The target is the ribonuclease E inhibitor RraB from Alteromonadaceae.

Target sequence (residues unprefixed): MIENKLRCLSNSGFDLSGQRRIEFEFYMTTKVSLDKLFSKLNVQDGSAQLIRRKLKSGGYSLRVRCQVYCNSKHIGEWLSFYTIVGRECNAILENWRFVVRT

Starting antibody Fv (heavy chain H:, light chain L:, each numbered sequentially): VH: EVQLVESGGGLVQPGGSLRLSCAASGFTGYILSTHWVRQAPGKGLEWVASIFTVTGNTYYADSVKGRFTISADTSKNTAYLQMNSLRAEDTAVYYCARVQFYRGAPIMAYWGQGTLVTVSS VL: DIQMTQSPSSLSASVGDRVTITCRASQSIGNVLAWYQQKPGKAPKLLIYSASTLQSGVPSRFSGSRSGTDFTLTISSLQPEDFATYYCQQDYSSYDTFGQGTKVEIK

A model of the two together, with the target as the first chain:
């Protein structure tokens, strides 16, 4: 899973050395959950960029952009942290992706 | 107050077994993993084993692989190190430590005071 | 395995001296390096994480820096309570590795 995604990107010529900007995307159904998660993530990692959005389909999105070392251990640690904090706030970590623009 | 308390150390003969415990209390942060680190008399620190909270994944130093087993009981907030086929070179103070997510980084800030294991005939 | 080569193995210094301890990783570990202080009979105490970030409650005379795979712990003005053994640690891989330690003794 993580390893497969990293392999595919490396095979396509994407540079995985060092830290890369990764975006973690949350979904929740209520604004209360969104505001709670937003507040907790600011406390836990104030350097992360947090992007809130109300979805046209209903519900809310929170995207979290941060710098992560591109190996399975580190990505796994960040996925574990975000999974735990999401559950506390009734939010689901739905996806993660590399952010290629500045 | 945050505490880690190791127990279960003692004197054991070569080939014997011991089970160490690490009881945790007072933690309010996001704990990612628990680790055992040992220190032989007059020597440096040597990482032994890790267990990760969400995945349950375990990792071992080559020197203990196949002989030691790390486990955790989340209901008791306790980690264990089962040590089998003990050798004289396993003689050390065994520390437990926890990695927590803190201000954007995993940090190993919490350590117990250690428990002494002596393997001697 | 990632090897952490720490130097010197020991040093003698006077109160007020500037002390520098180095640690070299055998391969790239980014900034995923921590420094610990250990006094006899005590557990290690975290001083610095992420190569240069000072842990809460640690005096500002301690600092860390990175140049490639070379990492430095600096004590700008040594105090009596700083006589201890210092360890670097990488936690970049799933297999943690400590340096051999540097014993700082009073001259």
């Amino acid at each position: 899973m993580i390893e497969n995604k990293l392999r595919c990107l490396s095979n396509s010529g994407f540079d995985l050395s060092g830290q890369r900007r990764i975006e973690f995307e949350f979904y929740m159904t209520t604004k209360v959950s969104l505001d709670k998660l937003f507040s907790k993530l600011n406390v836990q990692d104030g350097s992360a960029q947090l992007i809130r959005r109300k979805l046209k389909s209903g519900g809310y999105s929170l995207r979290v952009r941060c710098q992560v070392y591109c190996n399975s251990k580190h990505i796994g640690e960040w996925l574990s942290f975000y999974t735990i904090v999401g559950r506390e706030c009734n939010a689901i970590l739905e996806n993660w992706r590399f952010v290629v623009r500045t | 107050e945050v505490q880690l308390v190791e127990s279960g150390g003692g004197l054991v003969q070569p080939g014997g077994s011991l089970r160490l415990s690490c009881a945790a209390s007072g933690f309010t942060g996001y704990i990612l993993s628990t680790h055992w680190v040992r220190q032989a008399p007059g020597k440096g620190l040597e990482w032994v084993a890790s267990i990760f909270t969400v995945t349950g994944n375990t990792y071992y130093a080559d020197s203990v692989k196949g002989r030691f087993t790390i486990s955790a009981d989340t209901s008791k907030n306790t980690a264990y190190l089962q040590m089998n086929s003990l050798r004289a070179e396993d003689t050390a103070v065994y520390y437990c430590a926890r990695v927590q997510f803190y201000r954007g980084a995993p940090i190993m800030a919490y350590w117990g005071q250690g428990t002494l294991v002596t393997v001697s005939s | 395995d990632i090897q952490m080569t720490q130097s010197p193995s020991s040093l003698s210094a006077s109160v007020g001296d500037r002390v520098t301890i180095t640690c070299r990783a055998s391969q790239s570990i980014g900034n995923v390096l921590a420094w610990y202080q250990q006094k006899p009979g005590k557990a290690p105490k975290l001083l610095i994480y992420s190569a240069s970030t000072l842990q809460s409650g640690v005096p500002s005379r301690f600092s860390g820096s990175r140049s490639g795979t070379d990492f430095t712990l600096t004590i700008s003005s040594l105090q009596p309570e700083d006589f201890a053994t210092y360890y670097c640690q990488q936690d970049y891989s799933s297999y943690d590795t400590f340096g051999q330690g540097t014993k700082v003794e009073i001259k």

All structures and binding outcomes here are computational predictions, and none has been measured.

## Design 1

L:Y92→P replaces a CDR-L3 tyrosine that rests against Y69 and hydrogen-bonds to H74 through its backbone. Predicted binding deteriorates sharply, and the starting Fv remains the working design. No reliable pose emerges. Proline removes the aromatic ring and constrains the backbone, possibly upsetting both contacts.

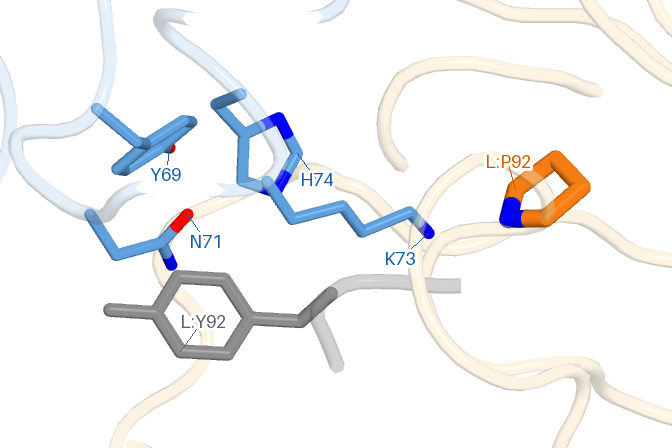
L:Y92→P laid onto the earlier pose near Y69, N71, K73 and H74, with the old side chain gray, the new one orange and target residues blue. Here and below, any dashes link polar atoms that lie close in one sampled model; the description keeps to bonds found in a majority of the models.

## Design 2

H:V54→Y + H:F101→V changes a CDR-H2 valine touching S80 and I84 and a CDR-H3 phenylalanine touching W78 and F81. The result is likely a far poorer binder and is dropped. The model finds no convincing placement. Tyrosine may crowd the target helix, but the two effects cannot be separated.

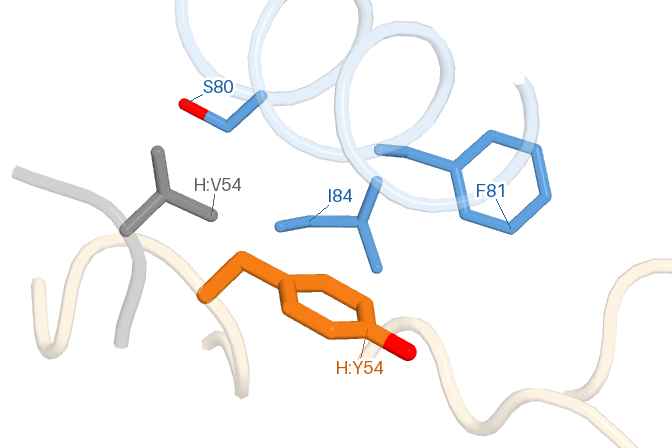
H:V54→Y with S80, F81 and I84.

## Design 3

Here H:F52→N + L:D91→S is examined. The phenylalanine lies against K73 and E77, while the aspartate bonds to K73 by backbone and salt bridge but sits near the like-charged E77. Predicted binding is enhanced, making this the working design.

H:N52 hydrogen-bonds to S80, the L:S91 backbone binds K73 and H74, and L:D96 takes over the K73 salt bridge. Better polar pairing and less repulsion from E77 may both contribute.

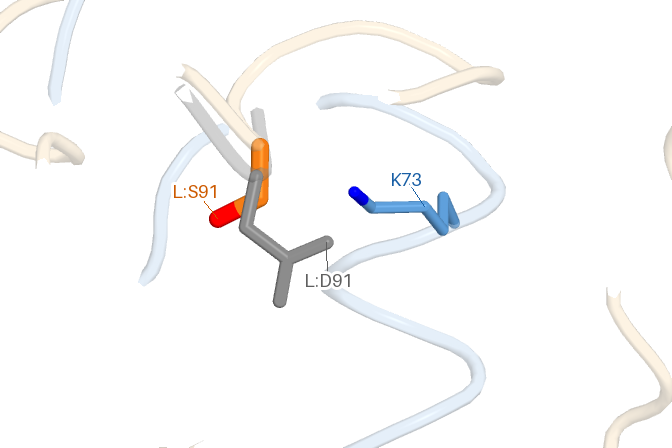
L:D91→S with K73.

## Design 4

H:Y30→H alters a CDR-H1 tyrosine that spans Q44, F81, I84, V85 and E88 and hydrogen-bonds to E88. The model says the interface weakens, so tyrosine stays. Histidine keeps these contacts except Q44, suggesting that the larger ring's reach matters.

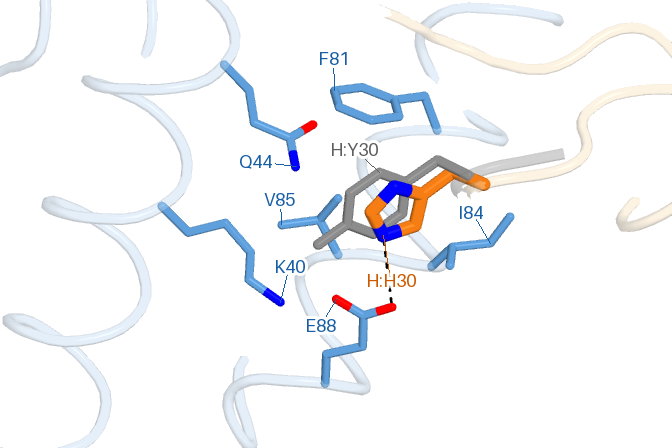
H:Y30→H with Q44, F81, I84, V85 and E88.

## Design 5

H:F101→W + L:G30→Y enlarges the ring against W78 and F81 and replaces a CDR-L1 glycine that only grazes Y69. The pair is predicted to be affinity-enhancing and joins the working design.

H:W101 keeps both aromatic neighbors, reaches D45 and hydrogen-bonds to the Q44 backbone. L:Y30 covers G18 and Y69 and bonds to the G18 backbone. Together they plausibly outweigh the lost L:N31 backbone bond to Y69 and L:V32 contact with H74.

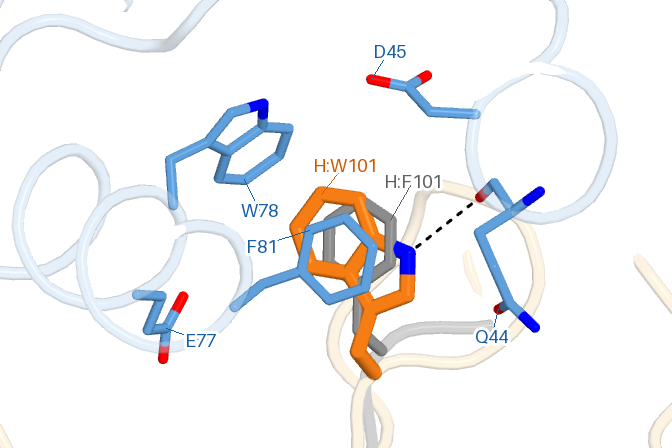
H:F101→W with Q44, D45, W78 and F81.

## Design 6

H:Y30→V + H:P106→R replaces the tyrosine spanning Q44 to E88 and a CDR-H3 proline resting on E77 and W78. Relative to the working design, computed binding falls steeply, and neither replacement is kept.

Valine retains only F81 and I84. Arginine forms a salt bridge with E77 but approaches the positive K73, and H:W101 loses its Q44 bond. Reduced packing and repulsion could both be responsible.

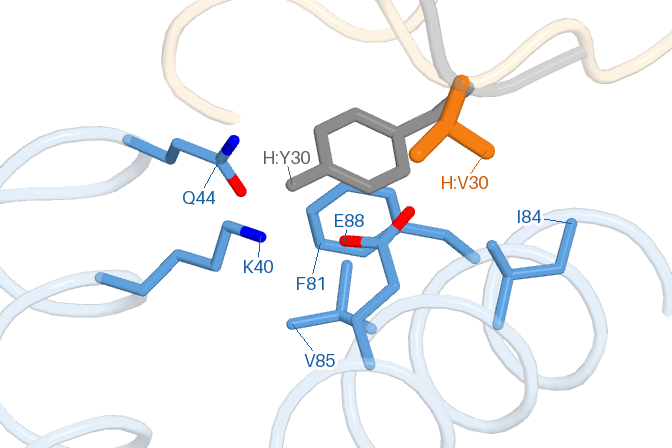
H:Y30→V with Q44, F81, I84, V85 and E88.

## Design 7

L:Y30→R replaces the tyrosine that contacts G18 and Y69. This binder is likely on par with the working design, which stands. Arginine still lies against Y69, although the G18 contacts and the L:N31 bond to Y69 disappear. Covering Y69 may be enough at this position.

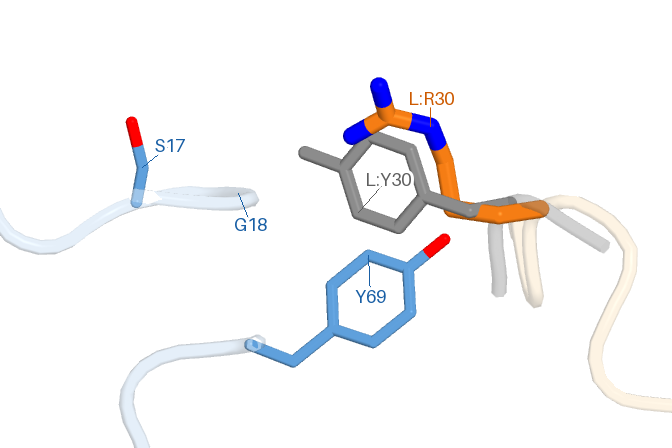
L:Y30→R with S17, G18 and Y69.

## Design 8

H:G104→V adds a side chain where CDR-H3 makes a backbone-to-backbone hydrogen bond with Q44. Modelled binding is diminished, and glycine stays.

Valine touches D45, but the backbone bond goes, along with the H:Y30 contact to Q44 and the H:W101 contacts to Q44 and D45. New contacts form at G76 and E77, apparently without compensating. Glycine probably lets this loop approach closely.

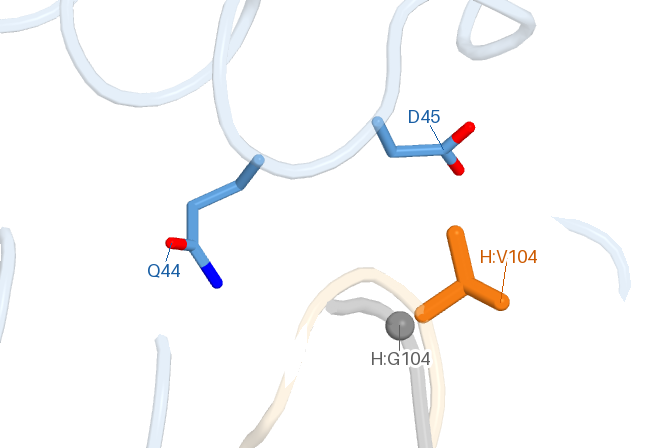
H:G104→V with Q44 and D45.

## Design 9

H:L32→V + H:W101→T shrinks a CDR-H1 leucine touching E77, S80 and F81 and the tryptophan touching Q44, D45, W78 and F81. The model leaves interface strength about the same, and the working design is unchanged.

Valine keeps the leucine's partners, and threonine still meets W78 and F81. New backbone bonds from H:R103 to Q44 and H:V54 to S80 may offset the contacts lost by positions H:101 and H:106.

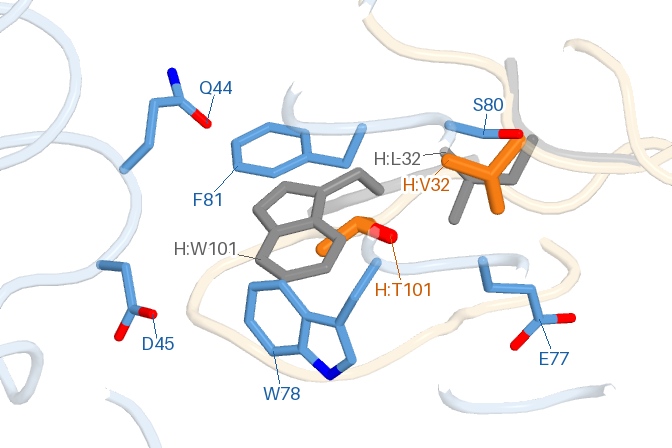
H:L32→V + H:W101→T with Q44, D45, E77, W78, S80 and F81.

## Design 10

L:S93→V + L:S94→L changes two CDR-L3 serines. The first bonds to K73 through its backbone, and the second only brushes N71, S72 and K73. The pair is predicted to be affinity-preserving and is not carried forward.

Leucine settles against K73, but valine makes little contact and H:Y59 loses its S72 bond and K73 packing. The gains and losses seem to cancel.

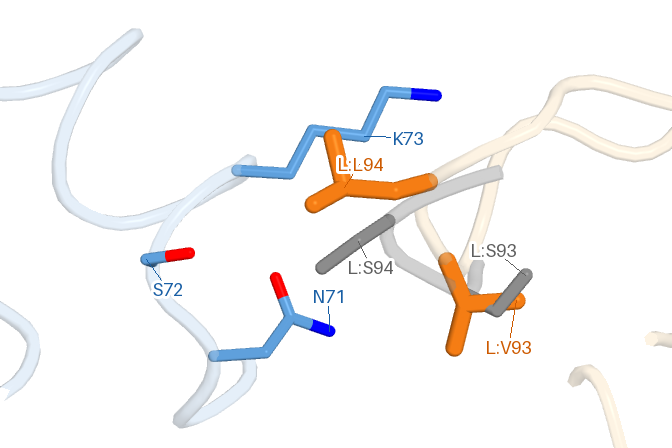
L:S93→V + L:S94→L with N71, S72 and K73.

## Design 11

L:S94→N replaces just the serine that skims N71, S72 and K73. Predicted binding improves, and this becomes the working design.

Asparagine fits against N71 and K73 and hydrogen-bonds to S72 and the K73 backbone, while H:V54 gains a backbone bond to S80. The longer amide, able both to donate and to accept hydrogen bonds, appears well suited to this polar patch.

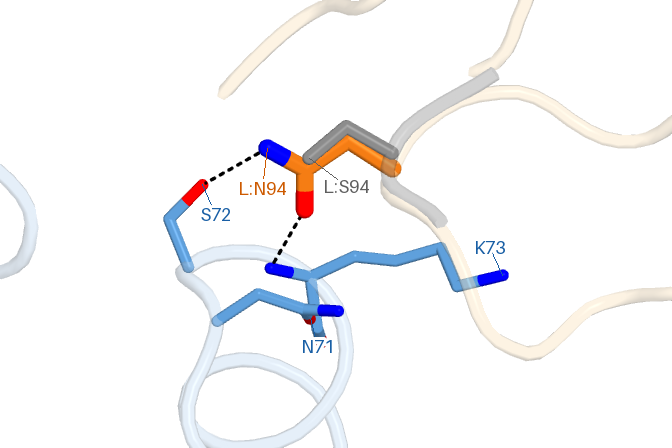
L:S94→N with N71, S72 and K73.

## Design 12

H:N52→F restores the original residue where asparagine now hydrogen-bonds to S80 and the G76 backbone. This is likely a poorer binder, so asparagine stays.

The ring returns to K73 and E77 but can make neither bond. The H:V54 bond to S80 and the L:N94 packing on K73 also go. This single reversal suggests that asparagine contributed to the gain in design 3.

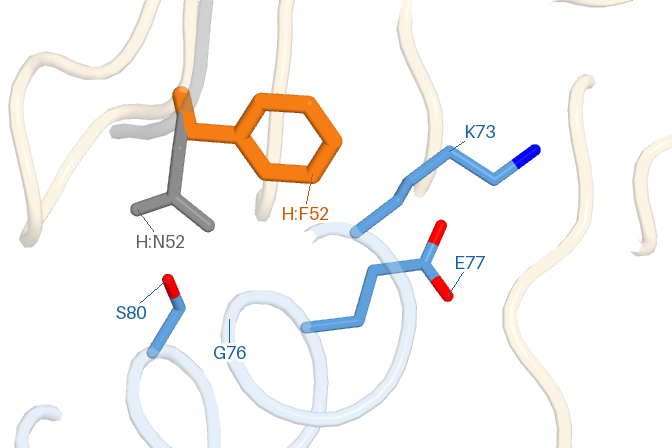
H:N52→F with K73, G76, E77 and S80.

## Design 13

Here H:W101→Y + L:Y92→D is examined. The tryptophan contacts Q44, D45, W78 and F81, while the tyrosine rests on Y69 with backbone bonds to N71 and H74. Predicted binding is greatly diminished, and both are discarded.

The pose shifts. H:Y101 touches W78 and bonds to E77, while L:D92 bonds to N71 and H74 but no longer covers Y69. Losing that ring would also fit design 1, though neither replacement is isolated here.

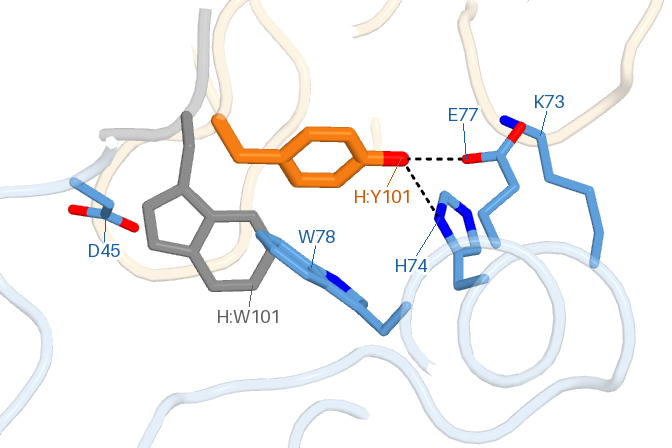
H:W101→Y with D45, K73, H74, E77 and W78, the old binder laid onto the new pose.

## Design 14

H:L32→F + H:T55→R enlarges the leucine against E77, S80 and F81 and a CDR-H2 threonine with no lasting target contact. The model says the interface weakens greatly, so the working design stands.

Phenylalanine meets S80 and I84 but leaves E77 and F81, and arginine reaches G76 and L79. H:V54 loses its S80 bond and T83 contact, and H:W101 its Q44 bond. The added bulk may unseat the heavy chain from the helix.

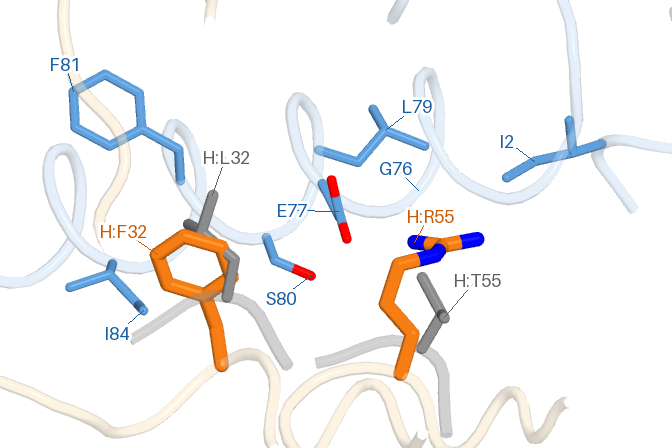
H:L32→F + H:T55→R with G76, E77, L79, S80, F81 and I84.

## Design 15

H:V99→H replaces a CDR-H3 valine in marginal contact with E77. It is predicted to be strongly affinity-lowering and is not kept.

Histidine packs against E77 and hydrogen-bonds to it, as H:S33 also gains a bond there. However, H:W101 loses Q44 and D45, and H:V54 loses its S80 bond. The larger side chain probably displaces more useful contacts than it adds.

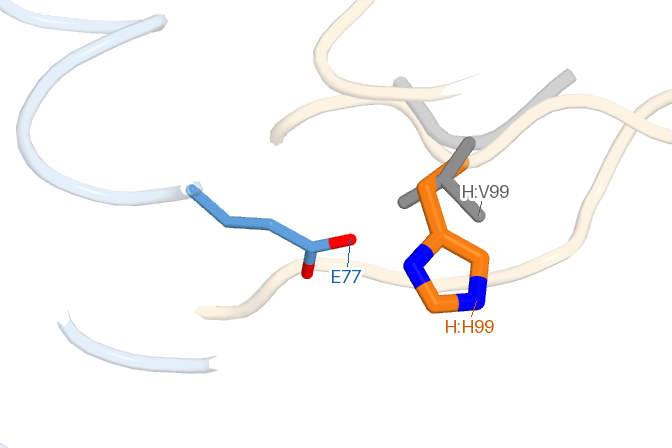
H:V99→H with E77.

## What the predictions favor

Design 11 is the best overall and is predicted, with a confidently modelled interface, to bind far better than the start. It carries H:F52→N + H:F101→W + L:G30→Y + L:D91→S + L:S94→N.

Final sequence: VH: EVQLVESGGGLVQPGGSLRLSCAASGFTGYILSTHWVRQAPGKGLEWVASINTVTGNTYYADSVKGRFTISADTSKNTAYLQMNSLRAEDTAVYYCARVQWYRGAPIMAYWGQGTLVTVSS VL: DIQMTQSPSSLSASVGDRVTITCRASQSIYNVLAWYQQKPGKAPKLLIYSASTLQSGVPSRFSGSRSGTDFTLTISSLQPEDFATYYCQQSYSNYDTFGQGTKVEIK

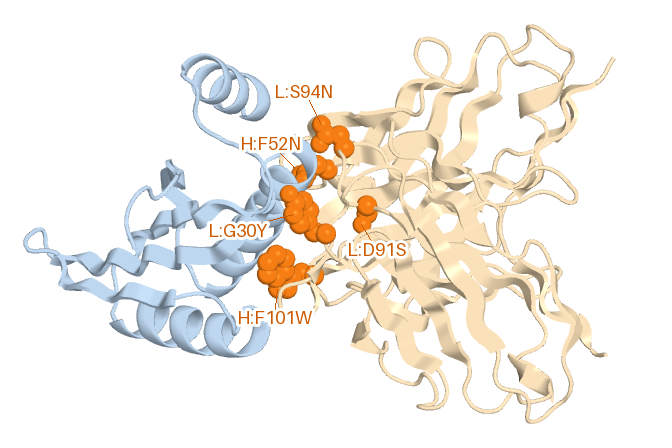
The final complex, with the target pale blue, the binder pale orange and side chains that differ from the start as orange spheres.

On the helical face from W78 to E88, the predictions favor tyrosine at H:30, compact hydrophobic residues at H:32 and H:54, and proline at H:106. Tryptophan at H:101 covers W78 and F81, although threonine is tolerated alongside H:V32. Glycine at H:104 preserves the backbone bond to Q44.

Polar sites favor small, neutral hydrogen-bonding residues: asparagine at H:52 for G76 and S80, asparagine at L:94 for N71 to K73, and serine at L:91, with L:D96 pairing with K73. Y69 is best covered by tyrosine at L:92 and by tyrosine or arginine at L:30.

The predictions argue against shrinking H:30, proline at L:92, phenylalanine at H:52, and added bulk at H:99 or H:104. More tentatively, they disfavor large residues at H:32, H:54 and H:55, and charges at H:106 or L:91, near the oppositely charged K73 and E77. A new bond to E77 does not appear worth disturbing the contacts at Q44 and S80.